The starting design is a nanobody that sits against the [NiFe]-hydrogenase assembly chaperone HybE from Pseudomonadota, laying its CDR3 loop across a strand and the neighbouring helices. All structures and binding effects here are computed rather than measured.

Target sequence: MNSDSPDLCATRVASLFERIHREQMAGLPLLNNDLSVTTLGFQEFEGRIQGMLITPWMMALLRFPGPQDDWHTQALGSKHMIAFPSGTYRFLINVVDELGVCQMHSLHSPMHRFANQAAAVAEAQSFMDKLLVTPPGGVHYDPVDEELLGKIMRGEKVPEMDKDGNFRQPPPPRSSESNPSLTETT

Starting nanobody: QVQLVESGGGSVQAGGSLRLSCAASGSTSRVLAYGWFRQAPGKEREGVAALRPKDGSTYYANSVKGRFTVSLDNAKNTVYLQMNSLKPEDTALYYCAASIVYTFKILRADNYQYWGQGTQVTVSA

Numbering runs sequentially along each chain, without an antibody scheme. In CDR3, Tyr102 makes a backbone-to-backbone hydrogen bond with target Thr39, and it and Phe104 rest on the helix bearing target Ala14. Binder Val101 nestles against target Thr38, Leu40 and Val121, while Lys54 of CDR2 forms a salt bridge with target Asp7. Each mutant changes the best nanobody so far, called the parent.

Problem. What comes of leucine in place of Arg30 in CDR1 and glycine in place of Tyr102?

Solution. The pair is predicted to be strongly deleterious, and no reliable pose emerges. Arg30 only grazes target Gln125, so the likelier cost is glycine, which removes the ring lying on target Thr11 and Ala14 and may loosen the backbone.

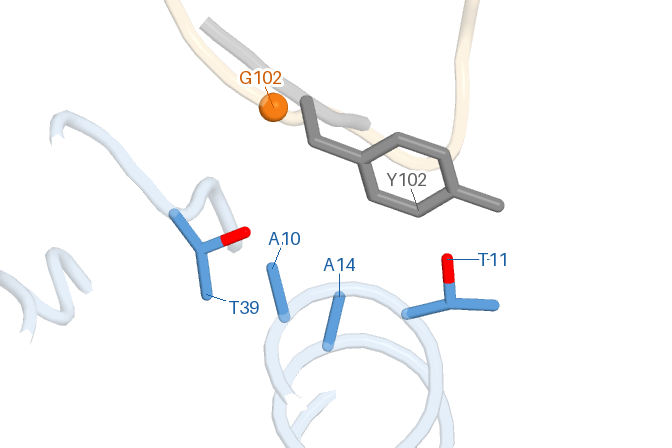
Glycine (orange) in place of Tyr102 (gray), overlaid on the parent's pose, with target Thr11, Ala14 and Thr39 (blue). Dashes in these pictures mark polar contacts in a single prediction; a bond that most other predictions lack is treated as absent in the text.

Problem. What if leucine in place of Arg30 comes with tyrosine in place of Ile100 in CDR3?

Solution. This mutant is predicted to bind more weakly. Ile100 leans on target Gln125, where a broad ring may fit poorly, but the mutant's placement is too uncertain to tell.

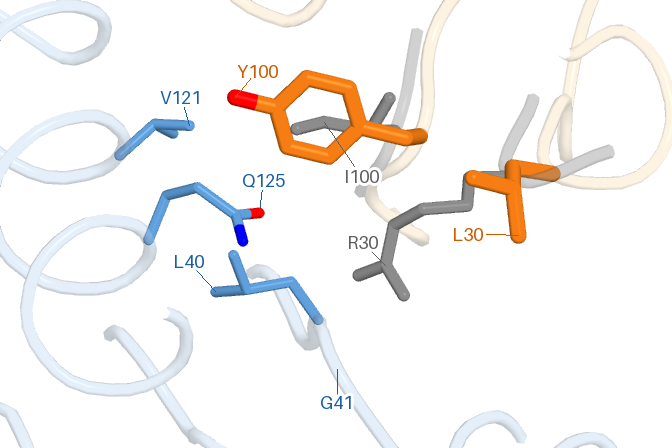
Tyrosine at 100 and leucine at 30, with target Leu40, Val121 and Gln125.

Problem. How about phenylalanine in place of Thr103 and serine in place of Asn111, both in CDR3?

Solution. Predicted binding is much weaker, with no dependable pose. In the parent, Thr103 hydrogen-bonds to the backbone of target Val37, and Asn111 to target Ser36 and Gln117. Phenylalanine lacks a hydroxyl, and serine may fall short.

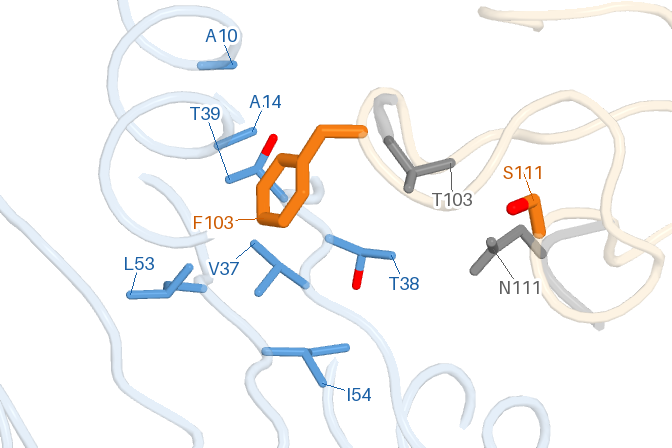
Phenylalanine at 103 and serine at 111, overlaid on the parent's pose, with target Val37, Thr38 and Thr39.

Problem. What follows from isoleucine in place of Tyr102 and tryptophan in place of Phe104?

Solution. The changes are predicted to be highly deleterious, leaving the pose unresolved. The original rings cover target Thr11, Ala14 and Ser15, small residues that a branched chain and a bulkier ring may match poorly.

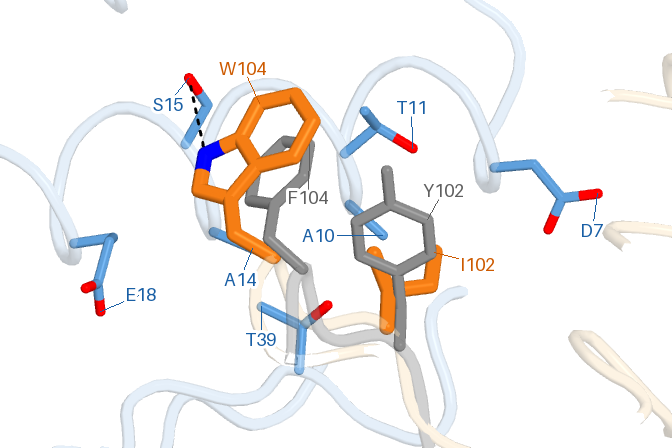
Isoleucine at 102 and tryptophan at 104, with target Thr11, Ala14 and Ser15.

Problem. Consider lysine in place of Leu32 in CDR1 and phenylalanine in place of Tyr102. What happens?

Solution. The mutant is predicted to bind more tightly and becomes the parent. Leu32 has no stable contact, whereas Lys32 forms a salt bridge with target Asp7. Phe102 keeps tyrosine's packing and backbone bond, so the hydroxyl seems dispensable. Either change could supply the gain.

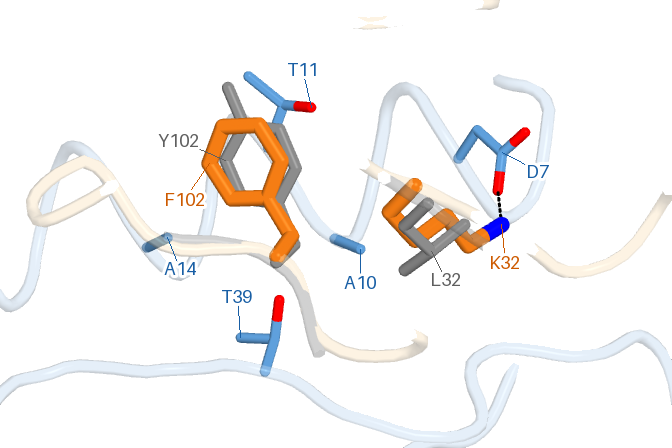
Phenylalanine at 102 and lysine at 32, with target Asp7, Thr11 and Ala14.

Problem. What of methionine in place of Ile100 and serine in place of Phe102?

Solution. Much weaker binding is predicted, and no pose is convincing. Ile100 touches target Leu40 and Gln125, which flexible methionine may hold less firmly, while small, polar serine probably cannot replace the ring on the target helix.

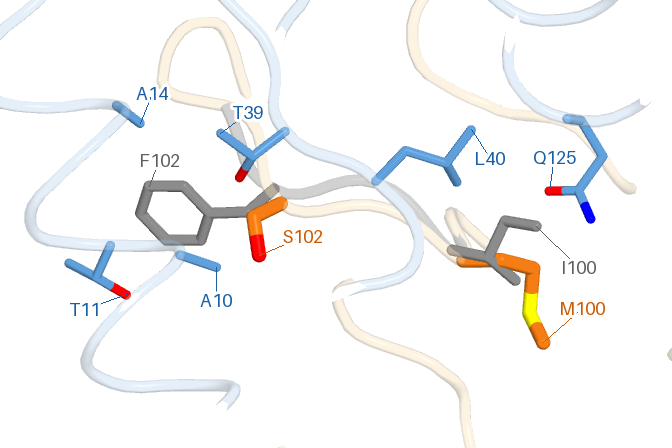
Serine at 102 and methionine at 100, overlaid on the parent's pose, with target Thr11, Leu40 and Gln125.

Problem. And asparagine in place of Phe102 with tyrosine in place of Phe104?

Solution. This pair is predicted to be strongly deleterious. Both changes add polarity where the parent's rings share target Ala14, a plausible cost, though there is no trustworthy pose to inspect.

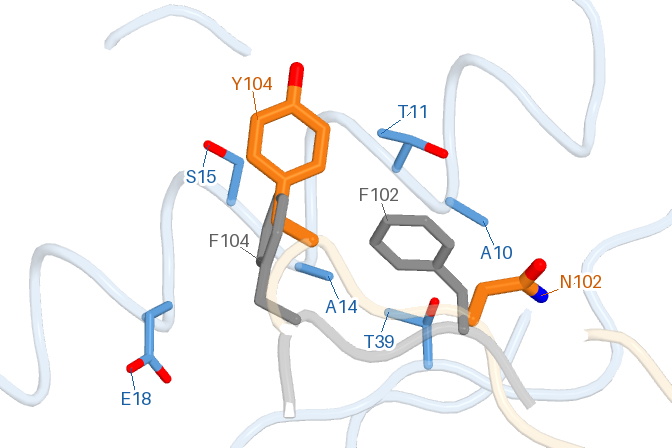
Asparagine at 102 and tyrosine at 104, with target Thr11, Ala14 and Glu18.

Problem. How does isoleucine in place of Phe102 fare alongside tyrosine in place of Phe104?

Solution. The mutant is predicted to bind more weakly. Ile102 keeps the backbone bond to target Thr39 but gives up target Thr11 and Ala14. Tyr104 retains target Glu18 while losing Ala14 and Ser15. Backbone pairing apparently needs side-chain packing beside it.

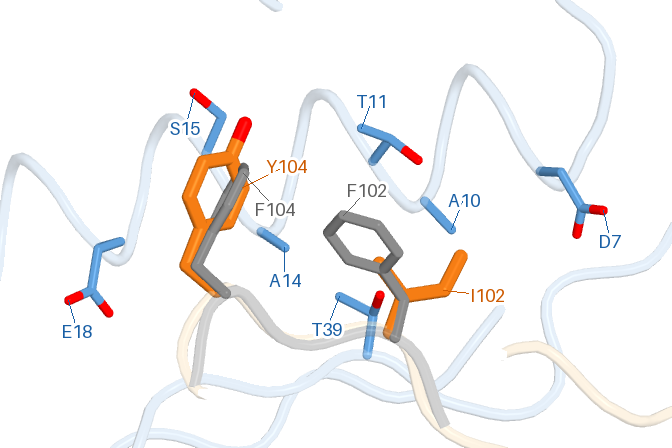
Isoleucine at 102 and tyrosine at 104, with target Ala14, Glu18 and Thr39.

Problem. What results from tyrosine in place of Phe102 and arginine in place of Asp110 in CDR3?

Solution. The combination is predicted to be severely deleterious, with no settled pose. Since the starting design accommodates tyrosine, suspicion falls on arginine, which puts a long, positive chain where a short acid meets target Gln117.

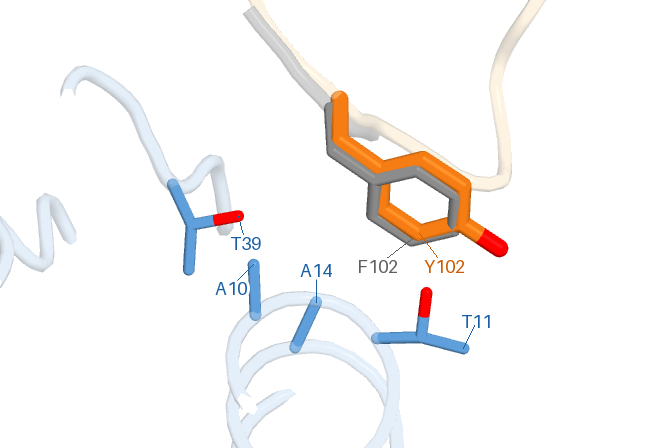
Tyrosine at 102, with target Thr11, Ala14 and Thr39.

Problem. What does threonine do in place of both Asp110 and Asn111?

Solution. Binding is predicted to weaken greatly. Thr110 still touches target Gln117, but Thr111 loses asparagine's hydrogen bond to it, and binder Thr103 slips off target Thr38. Position 111 may need an amide's reach.

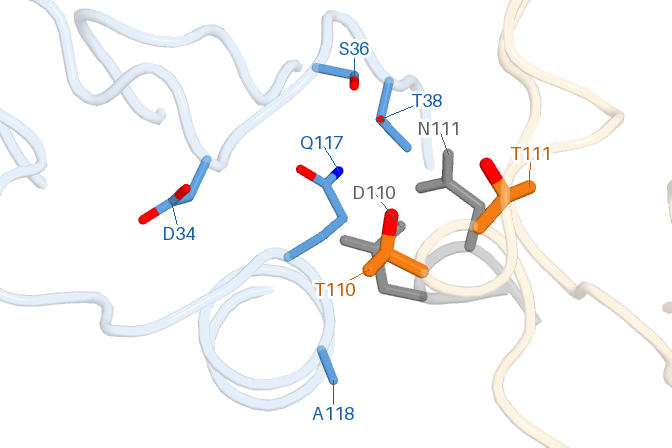
Threonines at 110 and 111, with target Ser36, Thr38 and Gln117.

Problem. How about serine in place of Lys54 and leucine in place of Phe104?

Solution. The pair is predicted to be beneficial, and both changes carry forward. Ser54 still touches target Asp7 without the salt bridge, perhaps affordable with Lys32 present. Leu104 covers target Ala14, Ser15 and Glu18 as the ring does, suggesting aromaticity is unnecessary there. Binder Phe102 shifts from target Ala14 toward Asp7 and Ala10, and binder Thr103 leaves target Thr38.

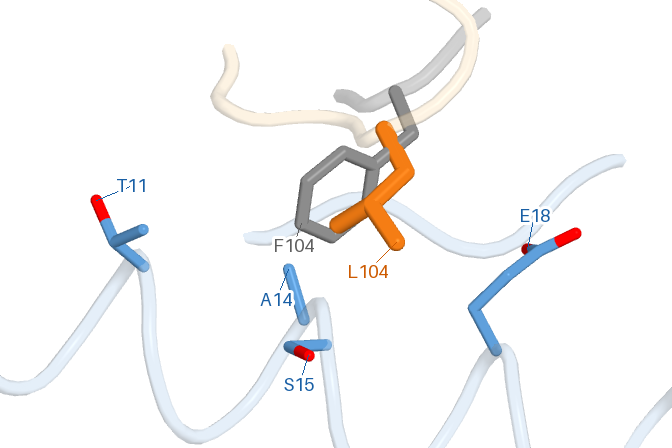
Leucine at 104, with target Ala14, Ser15 and Glu18.

Problem. What comes of alanine in place of Val101 and proline in place of Ala109, both in CDR3?

Solution. This mutant is predicted to bind more weakly. Valine's packing against target Thr38, Leu40 and Val121 dwindles to a light brush along the strand. Position 109 has no lasting contact either way, though proline may constrain the loop.

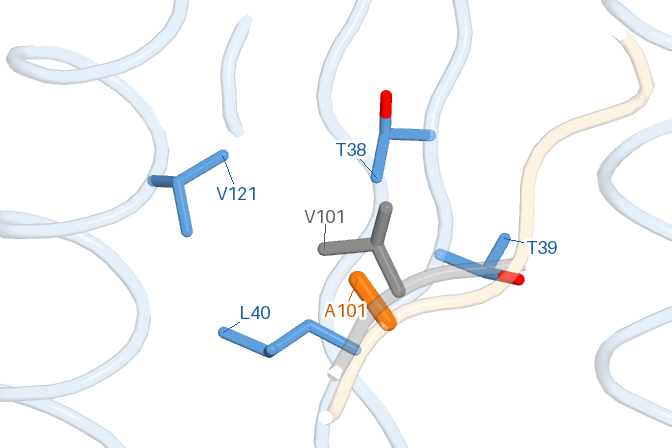
Alanine at 101, with target Thr38, Leu40 and Val121.

Problem. What if alanine in place of Val101 comes with lysine in place of Arg108 in CDR3?

Solution. The changes are predicted to be deleterious. Ala101 only skims the target strand, and Lys108 loses arginine's faint touch on target Ser36. Binder Asp110 and Asn111 also release target Gln117, suggesting that this stretch of loop shifts.

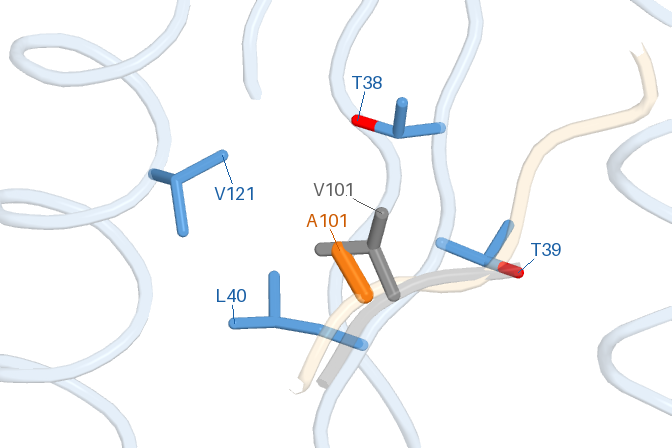
Alanine at 101, with target Thr38, Thr39, Leu40 and Val121.

Problem. And alanine in place of Val101 with glutamine in place of Asn111?

Solution. Tighter binding is predicted, making this the parent. Here Ala101 sits against target Leu40 and Val121, and Gln111 hydrogen-bonds to target Ser36, though not Gln117. Binder Thr103 loses its bond to target Val37, and binder Phe102 and Leu104 shed some helix packing. The contacts do not explain the gain, but the outcome with alanine evidently depends on its partner.

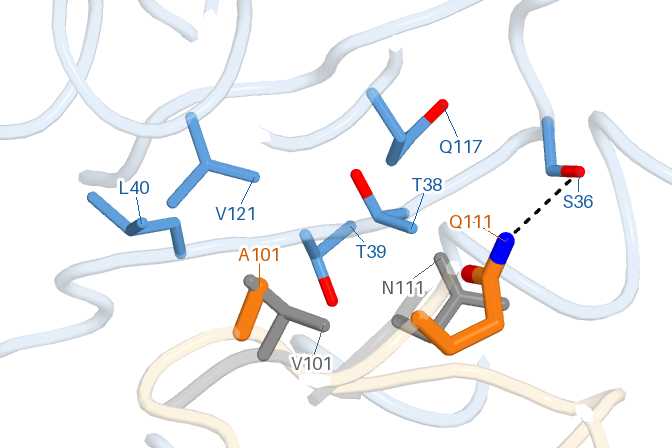
Alanine at 101 and glutamine at 111, with target Ser36, Leu40 and Val121.

Problem. What follows from isoleucine in place of Arg30 and lysine in place of Leu104?

Solution. The pair is predicted to be strongly deleterious. In this parent Arg30 forms a salt bridge with target Asp129, which isoleucine forfeits. Lys104 lies against target Ser15 and Glu18 without forming one. Binder Ala101 loses target Val121, and contacts regained by binder Phe102, Thr103 and Asp110 apparently cannot compensate.

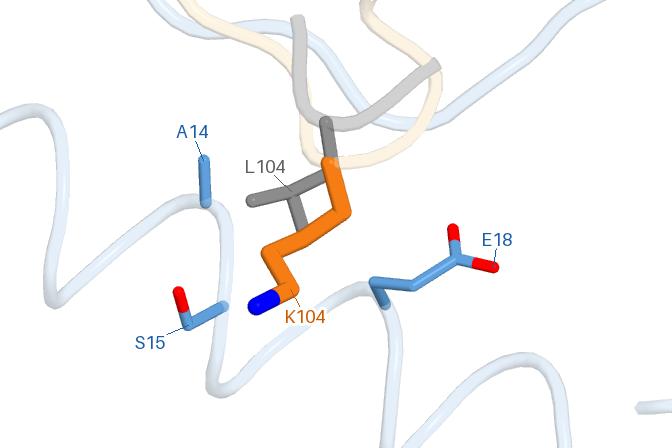
Lysine at 104, with target Ala14, Ser15 and Glu18.

Problem. What of valine in place of Phe102 and asparagine in place of Leu104?

Solution. The mutant is predicted to bind more weakly. Val102 keeps the backbone bond but loses target Thr11 and Ala14, Asn104 scarcely reaches the helix, and Ala101 leaves target Val121. The lost packing seems to outweigh a salt bridge gained between binder Lys105 and target Glu18.

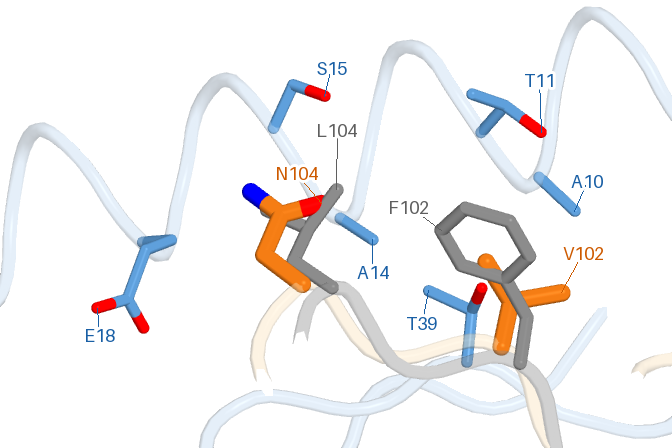
Valine at 102 and asparagine at 104, with target Thr11, Ala14 and Glu18.

The best design overall carries Lys32, Ser54, Ala101, Phe102, Leu104 and Gln111. It is predicted to bind much more tightly than the start, with a confidently modelled interface.

Final nanobody: QVQLVESGGGSVQAGGSLRLSCAASGSTSRVKAYGWFRQAPGKEREGVAALRPSDGSTYYANSVKGRFTVSLDNAKNTVYLQMNSLKPEDTALYYCAASIAFTLKILRADQYQYWGQGTQVTVSA

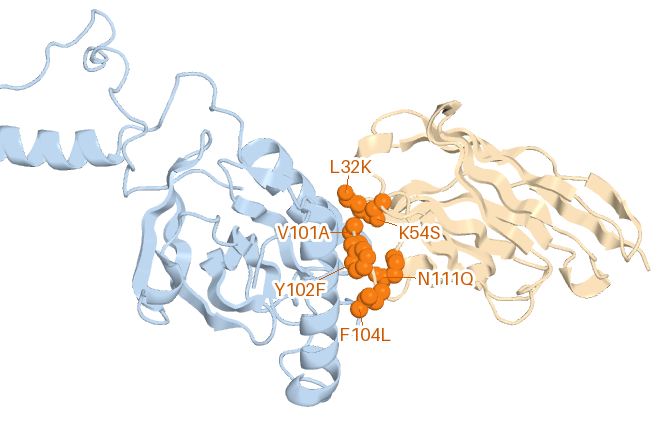
The final complex, with the target pale blue, the binder pale orange and the changed side chains as orange spheres.

What, then, does HybE want? The predictions favor an aromatic ring at binder position 102, covering target Thr11 and Ala14 while its backbone pairs with target Thr39, and a hydrophobic residue such as leucine at 104. They favor aliphatic side chains at 100 and 101 against target Leu40 and Val121, with binder Gln113 also touching the latter, and an amide at 111 that reaches target Ser36. Positive charges at binder 30 and 32 complement target Asp129 and Asp7.

Because the changes come in pairs, individual preferences remain inferences. With that caution, the predictions disfavor small or branched residues at binder 102, polar or oversized ones at 104, a bulky ring at 100 or 103, arginine at 110, short hydroxyl side chains at 111, and loss of the charge at 30.